Binder substitutions against an Aphanothece ester cyclase

The target is an ester cyclase from Aphanothece: MPYPCPSGLTSTNAASKKAREVYHDLMVKAWVDGDLSVLDEYIVADTYDYSPLHPPEMGTKGFAGIIKAFRGALSDVKLEHSDVAEGDIVTHFWKLTGVHDKGPLFGSKPDGKTVTLSGISAVRVKDGKVVGRWSQLDIYGLLVQLGTIPKVL

The starting minibinder is: MSELRRMVESALKSQEGGILQAIYLYFALYFAEYFLEDDPEAQKVIKKARKEFFKFIRKYAKARKKGDYDRADELVDEFIEKIRKLVDEYDKKQ

Co-folded model of the target and the binder:
């Protein structure tokens, strides 16, 4: 069973509130709505996206490509998150779910089951835009869940 | 450095070693397939690399079940080296 997102994490600091709003809006529009046309409104052109999934300098293209890959395979994409924020940095504890019924995902054919991916991501926000992002996520758990690999840990 | 090389090396650097390096490399190869969709030579390498991963992971799982952890570690190193050689050959053709 996936772990729930932490609750009760809030900030009333004005800079933190803005950072939380920017990152929340970005994640909902991009992942839940599938609207990648807005990325330049939320992310600076030369941002780095530190992720185990692609080189950091791929930035917005890396971010968009990951979303396209998942949304090409999953329907009914939902995102839960809780966050902590300090100054212009916000950290999301997140869980993404979707129904695996649209296409292949990492070598696994669609089987109509719900797929869950969780992780932790942090961003720095300046002047209303993400200027850098750092992420870690449970790739092993995803691949075992999909049956792509056996449970080896 | 080619984009394929960058994606492979980035995945390898994302983990400190062991089975997670191999798993994250496998995962990154699917994103490489997407990002390099217009590069048929990269697609050939990616296809070969995925086949090598499935051979590797089956042997790795058996070694772990037997408690042969030295062999499991060797299998990880062998797999990563095979992938690096495939990327080396790709880079020479570019």
């Amino acid at each position: 069973m996936p772990y729930p997102c932490p609750s009760g994490l809030t900030s009333t600091n004005a800079a933190s509130k803005k950072a939380r709003e920017v990152y929340h809006d970005l994640m909902v529009k991009a992942w839940v709505d599938g609207d990648l046309s807005v990325l330049d409104e939320y992310i600076v052109a030369d941002t780095y996206d530190y992720s185990p999934l692609h080189p950091p300098e791929m930035g917005t293209k890396g971010f968009a490509g990951i979303i396209k890959a998942f949304r090409g395979a999953l329907s009914d994409v939902k995102l839960e998150h809780s966050d902590v924020a300090e100054g212009d940095i916000v950290t999301h504890f997140w869980k993404l779910t979707g129904v695996h019924d649209k296409g292949p995902l990492f070598g696994s054919k669609p089987d109509g089951k719900t797929v869950t991916l969780s992780g932790i991501s942090a961003v720095r926000v300046k002047d209303g835009k993400v200027v850098g992002r750092w992420s870690q996520l449970d790739i092993y758990g995803l691949l075992v869940q999909l049956g792509t690999i056996p449970k080896v840990l | 450095m080619s984009e394929l090389r960058r994606m492979v090396e980035s995945a390898l650097k994302s983990q400190e070693g062991g089975i997670l390096q191999a798993i994250y490399l496998y995962f990154a190869l699917y994103f490489a397939e997407y990002f390099l969709e217009d590069d048929p030579e990269a697609q050939k390498v990616i296809k070969k690399a995925r086949k090598e991963f499935f051979k590797f992971i089956r042997k790795y799982a058996k070694a772990r079940k037997k408690g042969d952890y030295d062999r499991a570690d060797e299998l990880v190193d062998e797999f990563i080296e095979k992938i690096r050689k495939l990327v080396d050959e790709y880079d020479k053709k570019q």

All structures and outcomes here are model predictions, with no experimental testing.

1. What does Y24H+F31L do, given that binder helix 2 sets Tyr24 against target Pro52, Ile139 and the Leu137 backbone, and Phe31 against Leu53, Ile66, Ala69 and Phe106? The pair is predicted to be beneficial and becomes the current lead. His24 keeps target Pro52 and Ile139, while Leu31 keeps Leu53 and Ile66. Smaller side chains may fit more easily, though neither substitution is isolated.

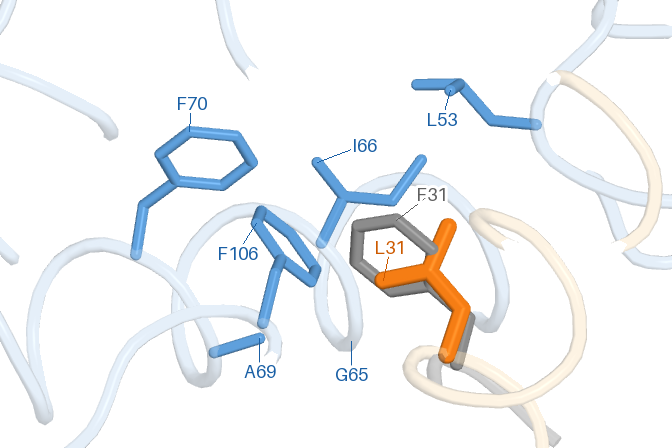
F31L near target Leu53, Ile66 and Phe106, with the old side chain gray, the new one orange and target residues blue. Dashes in these pictures mark polar contacts in a single prediction; the text follows the consensus of the predictions, so the two can differ.

2. In helix 1, binder Ser10 touches target Pro55 and hydrogen-bonds to the His54 backbone; in helix 2, Tyr34 meets target Gly65 and Lys68. How does S10H+Y34D fare? It is computed to be favorable and takes the lead. His10 adds packing on target Tyr50 and His54 and a bond to the Ser51 backbone, plausibly outweighing Asp34's lack of steady contact.

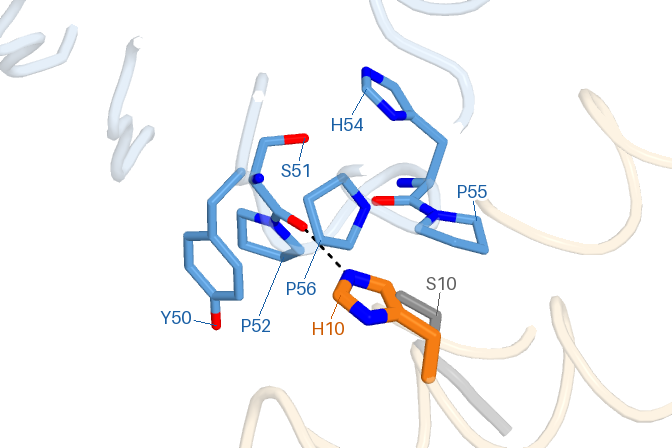
S10H beside target Tyr50, Ser51, His54 and Pro55.

3. Binder Tyr60, in helix 3, rests on target Val152. What follows from Y60H? The prediction is deleterious, so the current lead stands. His60 only grazes the valine, suggesting that the larger ring covers it better.

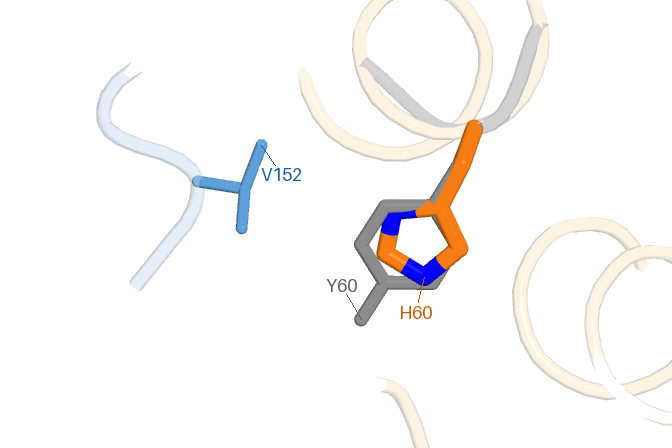
Y60H beside target Val152.

4. What happens with H24I+F54G, where binder His24 contacts target Pro52 and Ile139, and Phe54 in helix 3 contacts Thr148? The design is computed to be unfavorable and is dropped. Ile24 retains only target Ile139, Gly54 makes no lasting contact, and the binder shifts position. Lost packing or glycine's weakening of a helix could be responsible.

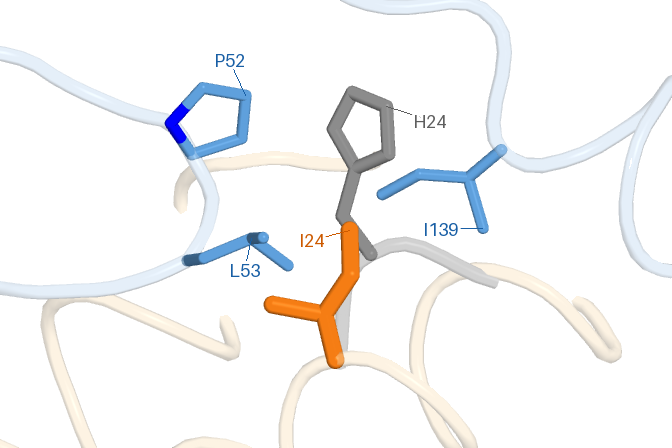
H24I near target Pro52, Leu53 and Ile139.

5. Binder Ser14 lies against target Pro52, and Leu31 against Leu53 and Ile66. What is the effect of S14D+L31E? It is predicted to be strongly deleterious and is discarded. Asp14 gains a hydrogen bond to target Tyr50, but Glu31 loses Leu53. Placing charges against nonpolar surface is probably costly, although either acid could be at fault.

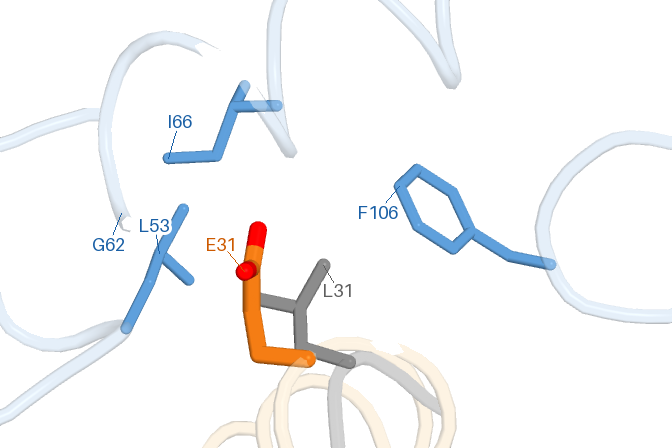
L31E near target Leu53, Ile66 and Phe106.

6. How does Y30A+Y60D compare, when binder Tyr30 covers target Phe106 and Gly107, bonding to the latter's backbone, and Tyr60 covers Val152? The computed effect is unfavorable, leaving the current lead in place. Ala30 reaches only target Phe106, and Asp60 hardly meets Val152. Losing aromatic coverage at either site could explain it.

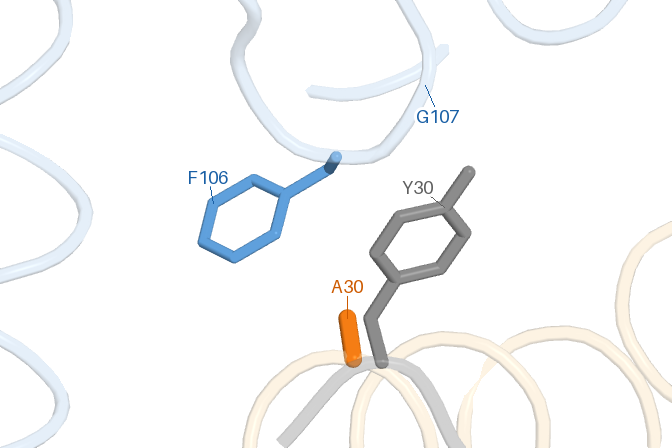
Y30A beside target Phe106 and Gly107.

7. Binder Ile23 packs against target Ile139, Tyr140 and Ile149, and Leu31 against Leu53 and Ile66. What does I23L+L31Q change? It is predicted to be neutral and is not adopted. Leu23 trades target Ile139 for Leu143, while Gln31 holds only Ile66. An uncharged polar group seems tolerable at 31, at least alongside Leu23.

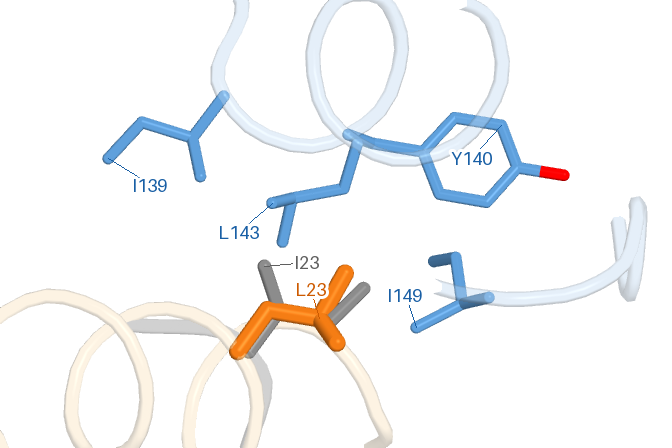
I23L among target Ile139, Tyr140, Leu143 and Ile149.

8. Binder Arg64, in helix 3, hydrogen-bonds to the target Val152 backbone. What comes of R64K? The prediction is neutral, and arginine stays. Lys64 makes the same bond, so either donor appears to serve.

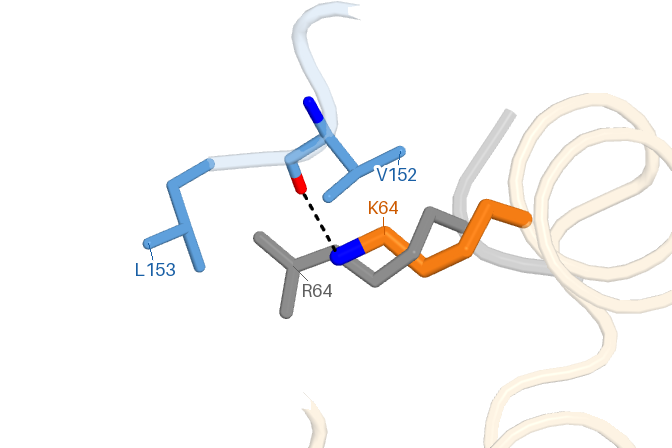
R64K near target Val152 and Leu153.

9. What does M7S+H10Y do, with binder Met7 on target Pro55, and His10 touching Tyr50, His54 and Pro55 while bonding to the Ser51 and His54 backbones? It is computed to be unfavorable and is set aside. Ser7 scarcely reaches target Pro55; Tyr10 gains Pro52 and Pro56 but loses Tyr50 and the His54 bond. These losses may outweigh a new salt bridge from binder Arg6 to target Glu57.

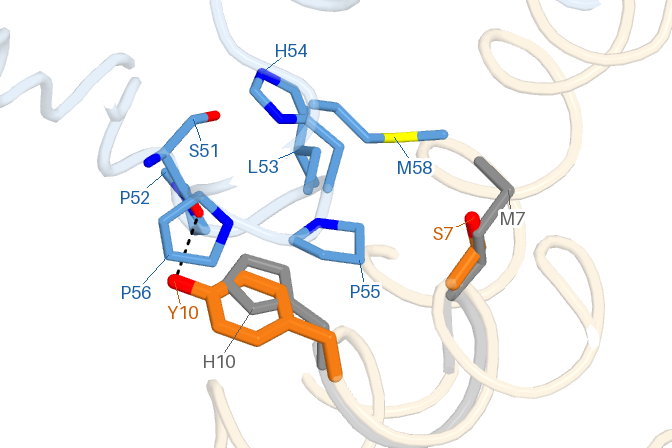
M7S+H10Y along target Ser51, Pro52, His54, Pro55 and Pro56.

10. Binder Ile19 contacts target Leu153, and Phe54 contacts Thr148. Where does I19V+F54M leave the design? Predicted to be beneficial, it becomes the current lead. Val19 keeps target Leu153, and Met54 only brushes Thr148. The gain may be indirect, since binder Met7, Phe35 and Ile57 pick up target Met58, Lys61 and Val152, respectively.

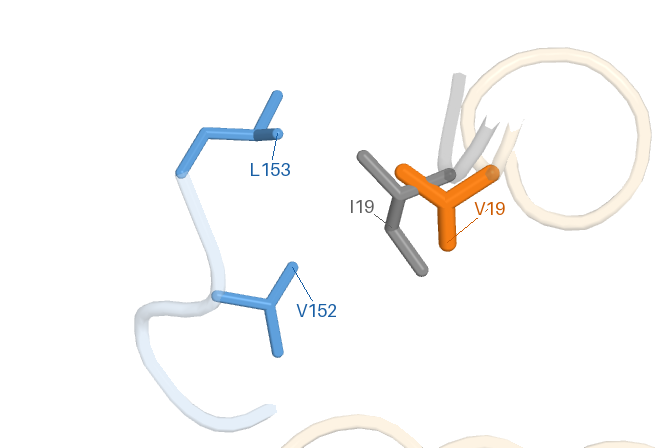
I19V near target Val152 and Leu153.

11. Binder His24 touches target Pro52 and Ile139, while Phe27 sits among Leu53, Phe70, Phe106 and Ile139. What about H24S+F27L? The computed effect is neutral, so the current lead remains. Ser24 replaces its packing with a bond to the target Pro52 backbone, and Leu27 exchanges Phe70 for Leu143. Neither ring seems essential, though opposing effects might cancel.

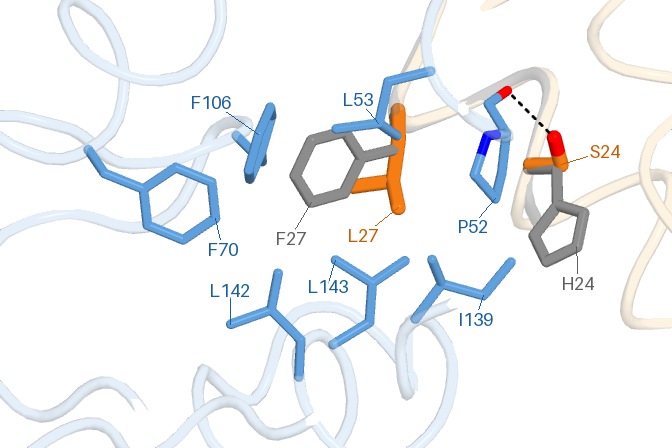
H24S+F27L near target Pro52, Leu53, Phe106, Ile139 and Leu143.

12. How does F27W+Y30I perform, with binder Phe27 in that same hydrophobic patch and Tyr30 on target Phe106 and Gly107? It is predicted to be deleterious and is not kept. Trp27 adds target Leu142 and Leu143, while Ile30 loses Gly107 and its hydrogen bond. Crowding at 27 or reduced coverage at 30 may be the cause.

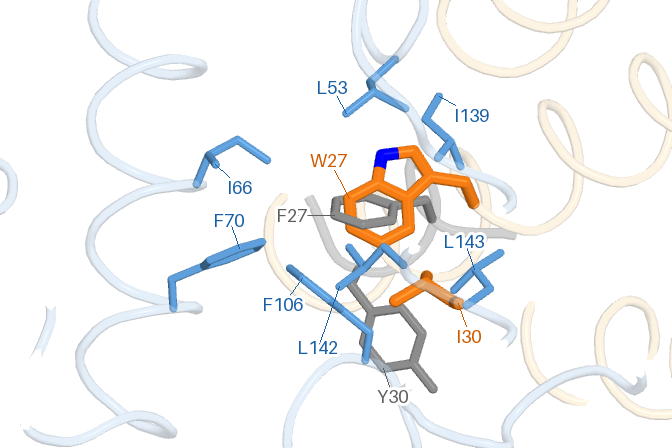
F27W+Y30I near target Leu53, Phe106, Leu142 and Leu143.

13. What does F27V do alone, replacing the binder ring that meets target Leu53, Phe70, Phe106 and Ile139? It is computed to be strongly favorable and becomes the current lead. Val27 swaps target Phe70 for Leu143, and binder Tyr26 now packs against target Phe106. A compact side chain may let the helix seat better, but Leu27 had the same partners, so contacts alone do not explain the gain.

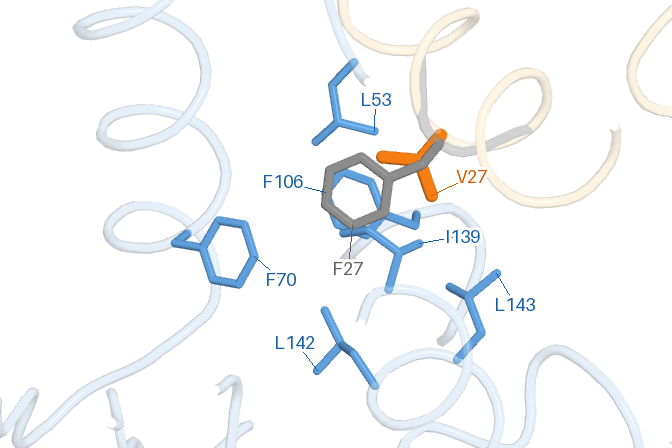
F27V among target Leu53, Phe70, Phe106, Ile139 and Leu143.

14. Binder Tyr26 bonds to the target Phe106 backbone and packs against Phe106, Leu143 and Thr148; Met54 skims Thr148. What results from Y26T+M54I? The prediction is deleterious, and the current lead holds. Neither new residue touches the target consistently. Tyrosine had much more to lose, making its removal the likelier cause.

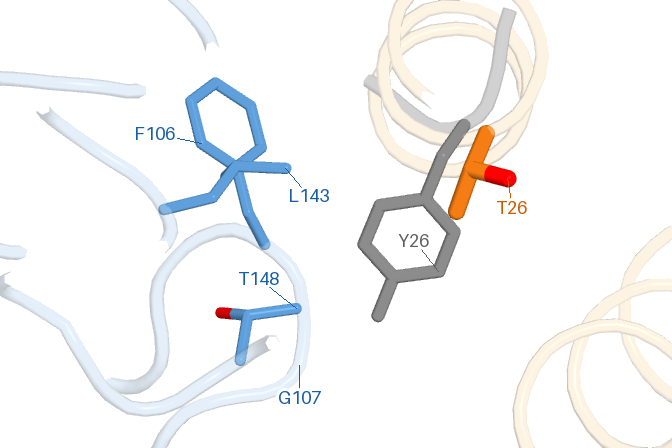
Y26T near target Phe106, Leu143 and Thr148.

15. What happens when R64E reverses the charge of the binder residue bonded to the target Val152 backbone? The effect is predicted to be neutral, and Arg64 is retained. Glu64 loses the bond and makes only marginal contact, implying that this bond contributes little.

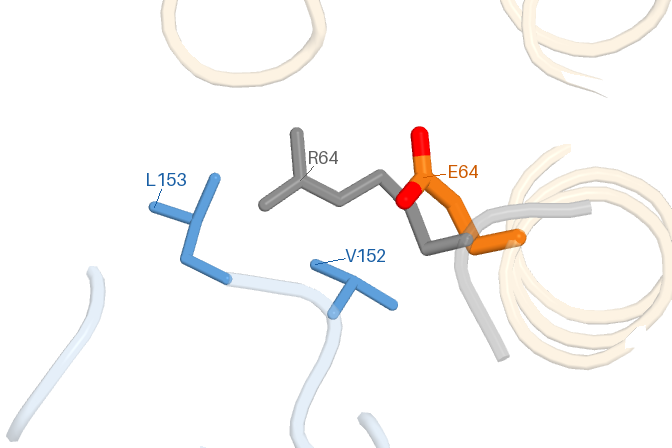
R64E near target Val152 and Leu153.

16. Binder Tyr30 touches target Phe106 and bonds to the Gly107 backbone, while Arg58 has no steady partner. How does Y30F+R58Q turn out? It is computed to be neutral and is not carried forward. Phe30 covers both target residues without the bond, and Gln58 grazes Pro150. The ring at 30 probably matters more than its hydroxyl.

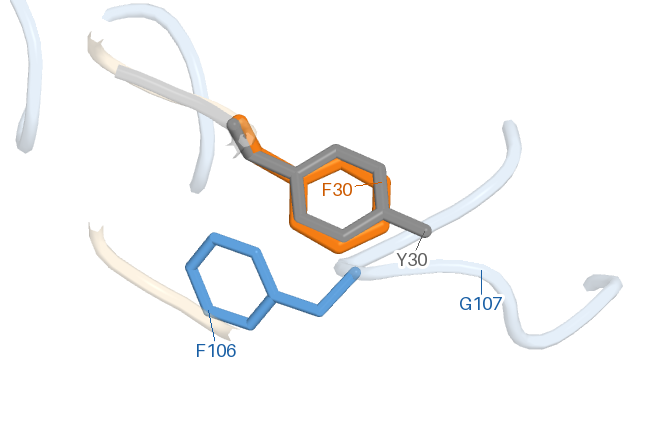
Y30F beside target Phe106 and Gly107.

17. What does L31T+I57W do, now that binder Leu31 contacts target Leu53, His54, Gly65 and Ile66, and Ile57 contacts Ile149? It is predicted to be deleterious and is dropped. Thr31 instead meets target Met58 and bonds to the Leu53 backbone; Trp57 adds Tyr140, Pro150 and Val152, bonding to the Pro150 backbone. Its bulk may displace neighbors, as binder Val19, Ile23 and Ala61 lose contacts, but Thr31's lost packing could also matter.

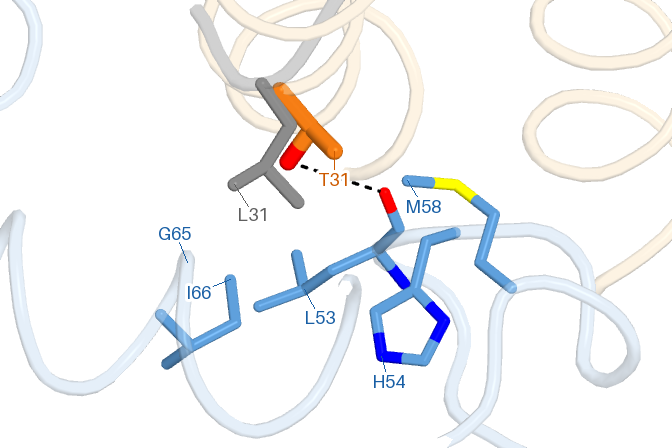
L31T near target Leu53, His54, Met58 and Ile66.

18. With binder Leu31 against target Leu53, His54, Gly65 and Ile66, what does L31W do? It is computed to be unfavorable, so leucine stays. Trp31 keeps those partners except His54, and binder Ile23 loses target Ile139. The indole is probably too bulky here.

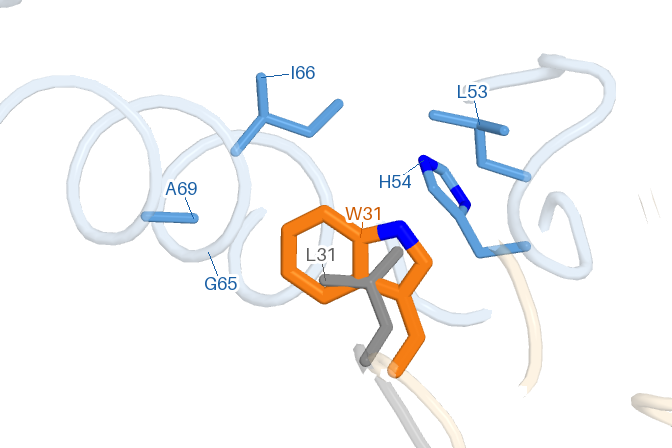
L31W near target Leu53, His54, Gly65 and Ile66.

The best overall is design 13, carrying S10H+I19V+Y24H+F27V+F31L+Y34D+F54M. It has a confidently modelled interface and is predicted to be far more favorable than the start: MSELRRMVEHALKSQEGGVLQAIHLYVALYLAEDFLEDDPEAQKVIKKARKEFMKFIRKYAKARKKGDYDRADELVDEFIEKIRKLVDEYDKKQ

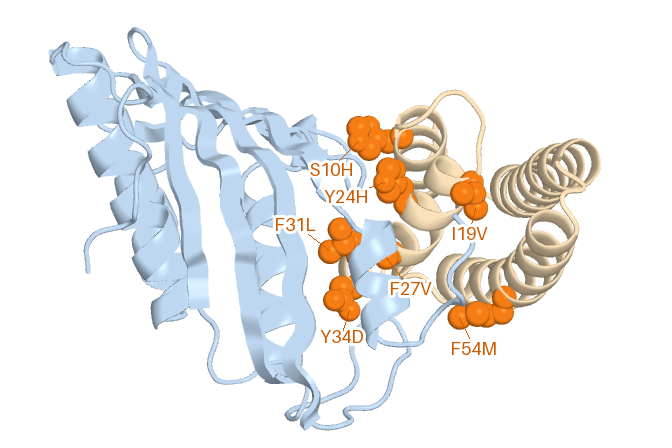
The final complex, with the target pale blue, the binder pale orange and side chains that differ from the start as orange spheres.

Against this target, the predictions favor modest hydrophobic side chains at the center of binder helix 2. The clearest preference is valine at 27, facing target Leu53, Phe106, Ile139 and Leu143. Leucine suits 31, beside target Leu53 and Ile66, and isoleucine or leucine serves at 23. Around this center, the favored designs keep Tyr26 and an aromatic residue at 30 against the target's Phe106 loop, and Tyr60 against target Val152. Binder His10 supplies backbone hydrogen bonds to target Ser51 and His54, with Met7 covering Pro55. Binder position 64 tolerates either charge.

The predictions argue against tryptophan at 31 and histidine at 60. With less certainty, because the substitutions came in pairs, they also discourage tryptophan at 27 or 57, acids at 14 and 31, glycine at 54, and removing the rings at 26 or 30. At this site, they favor a good fit over simply adding contacts.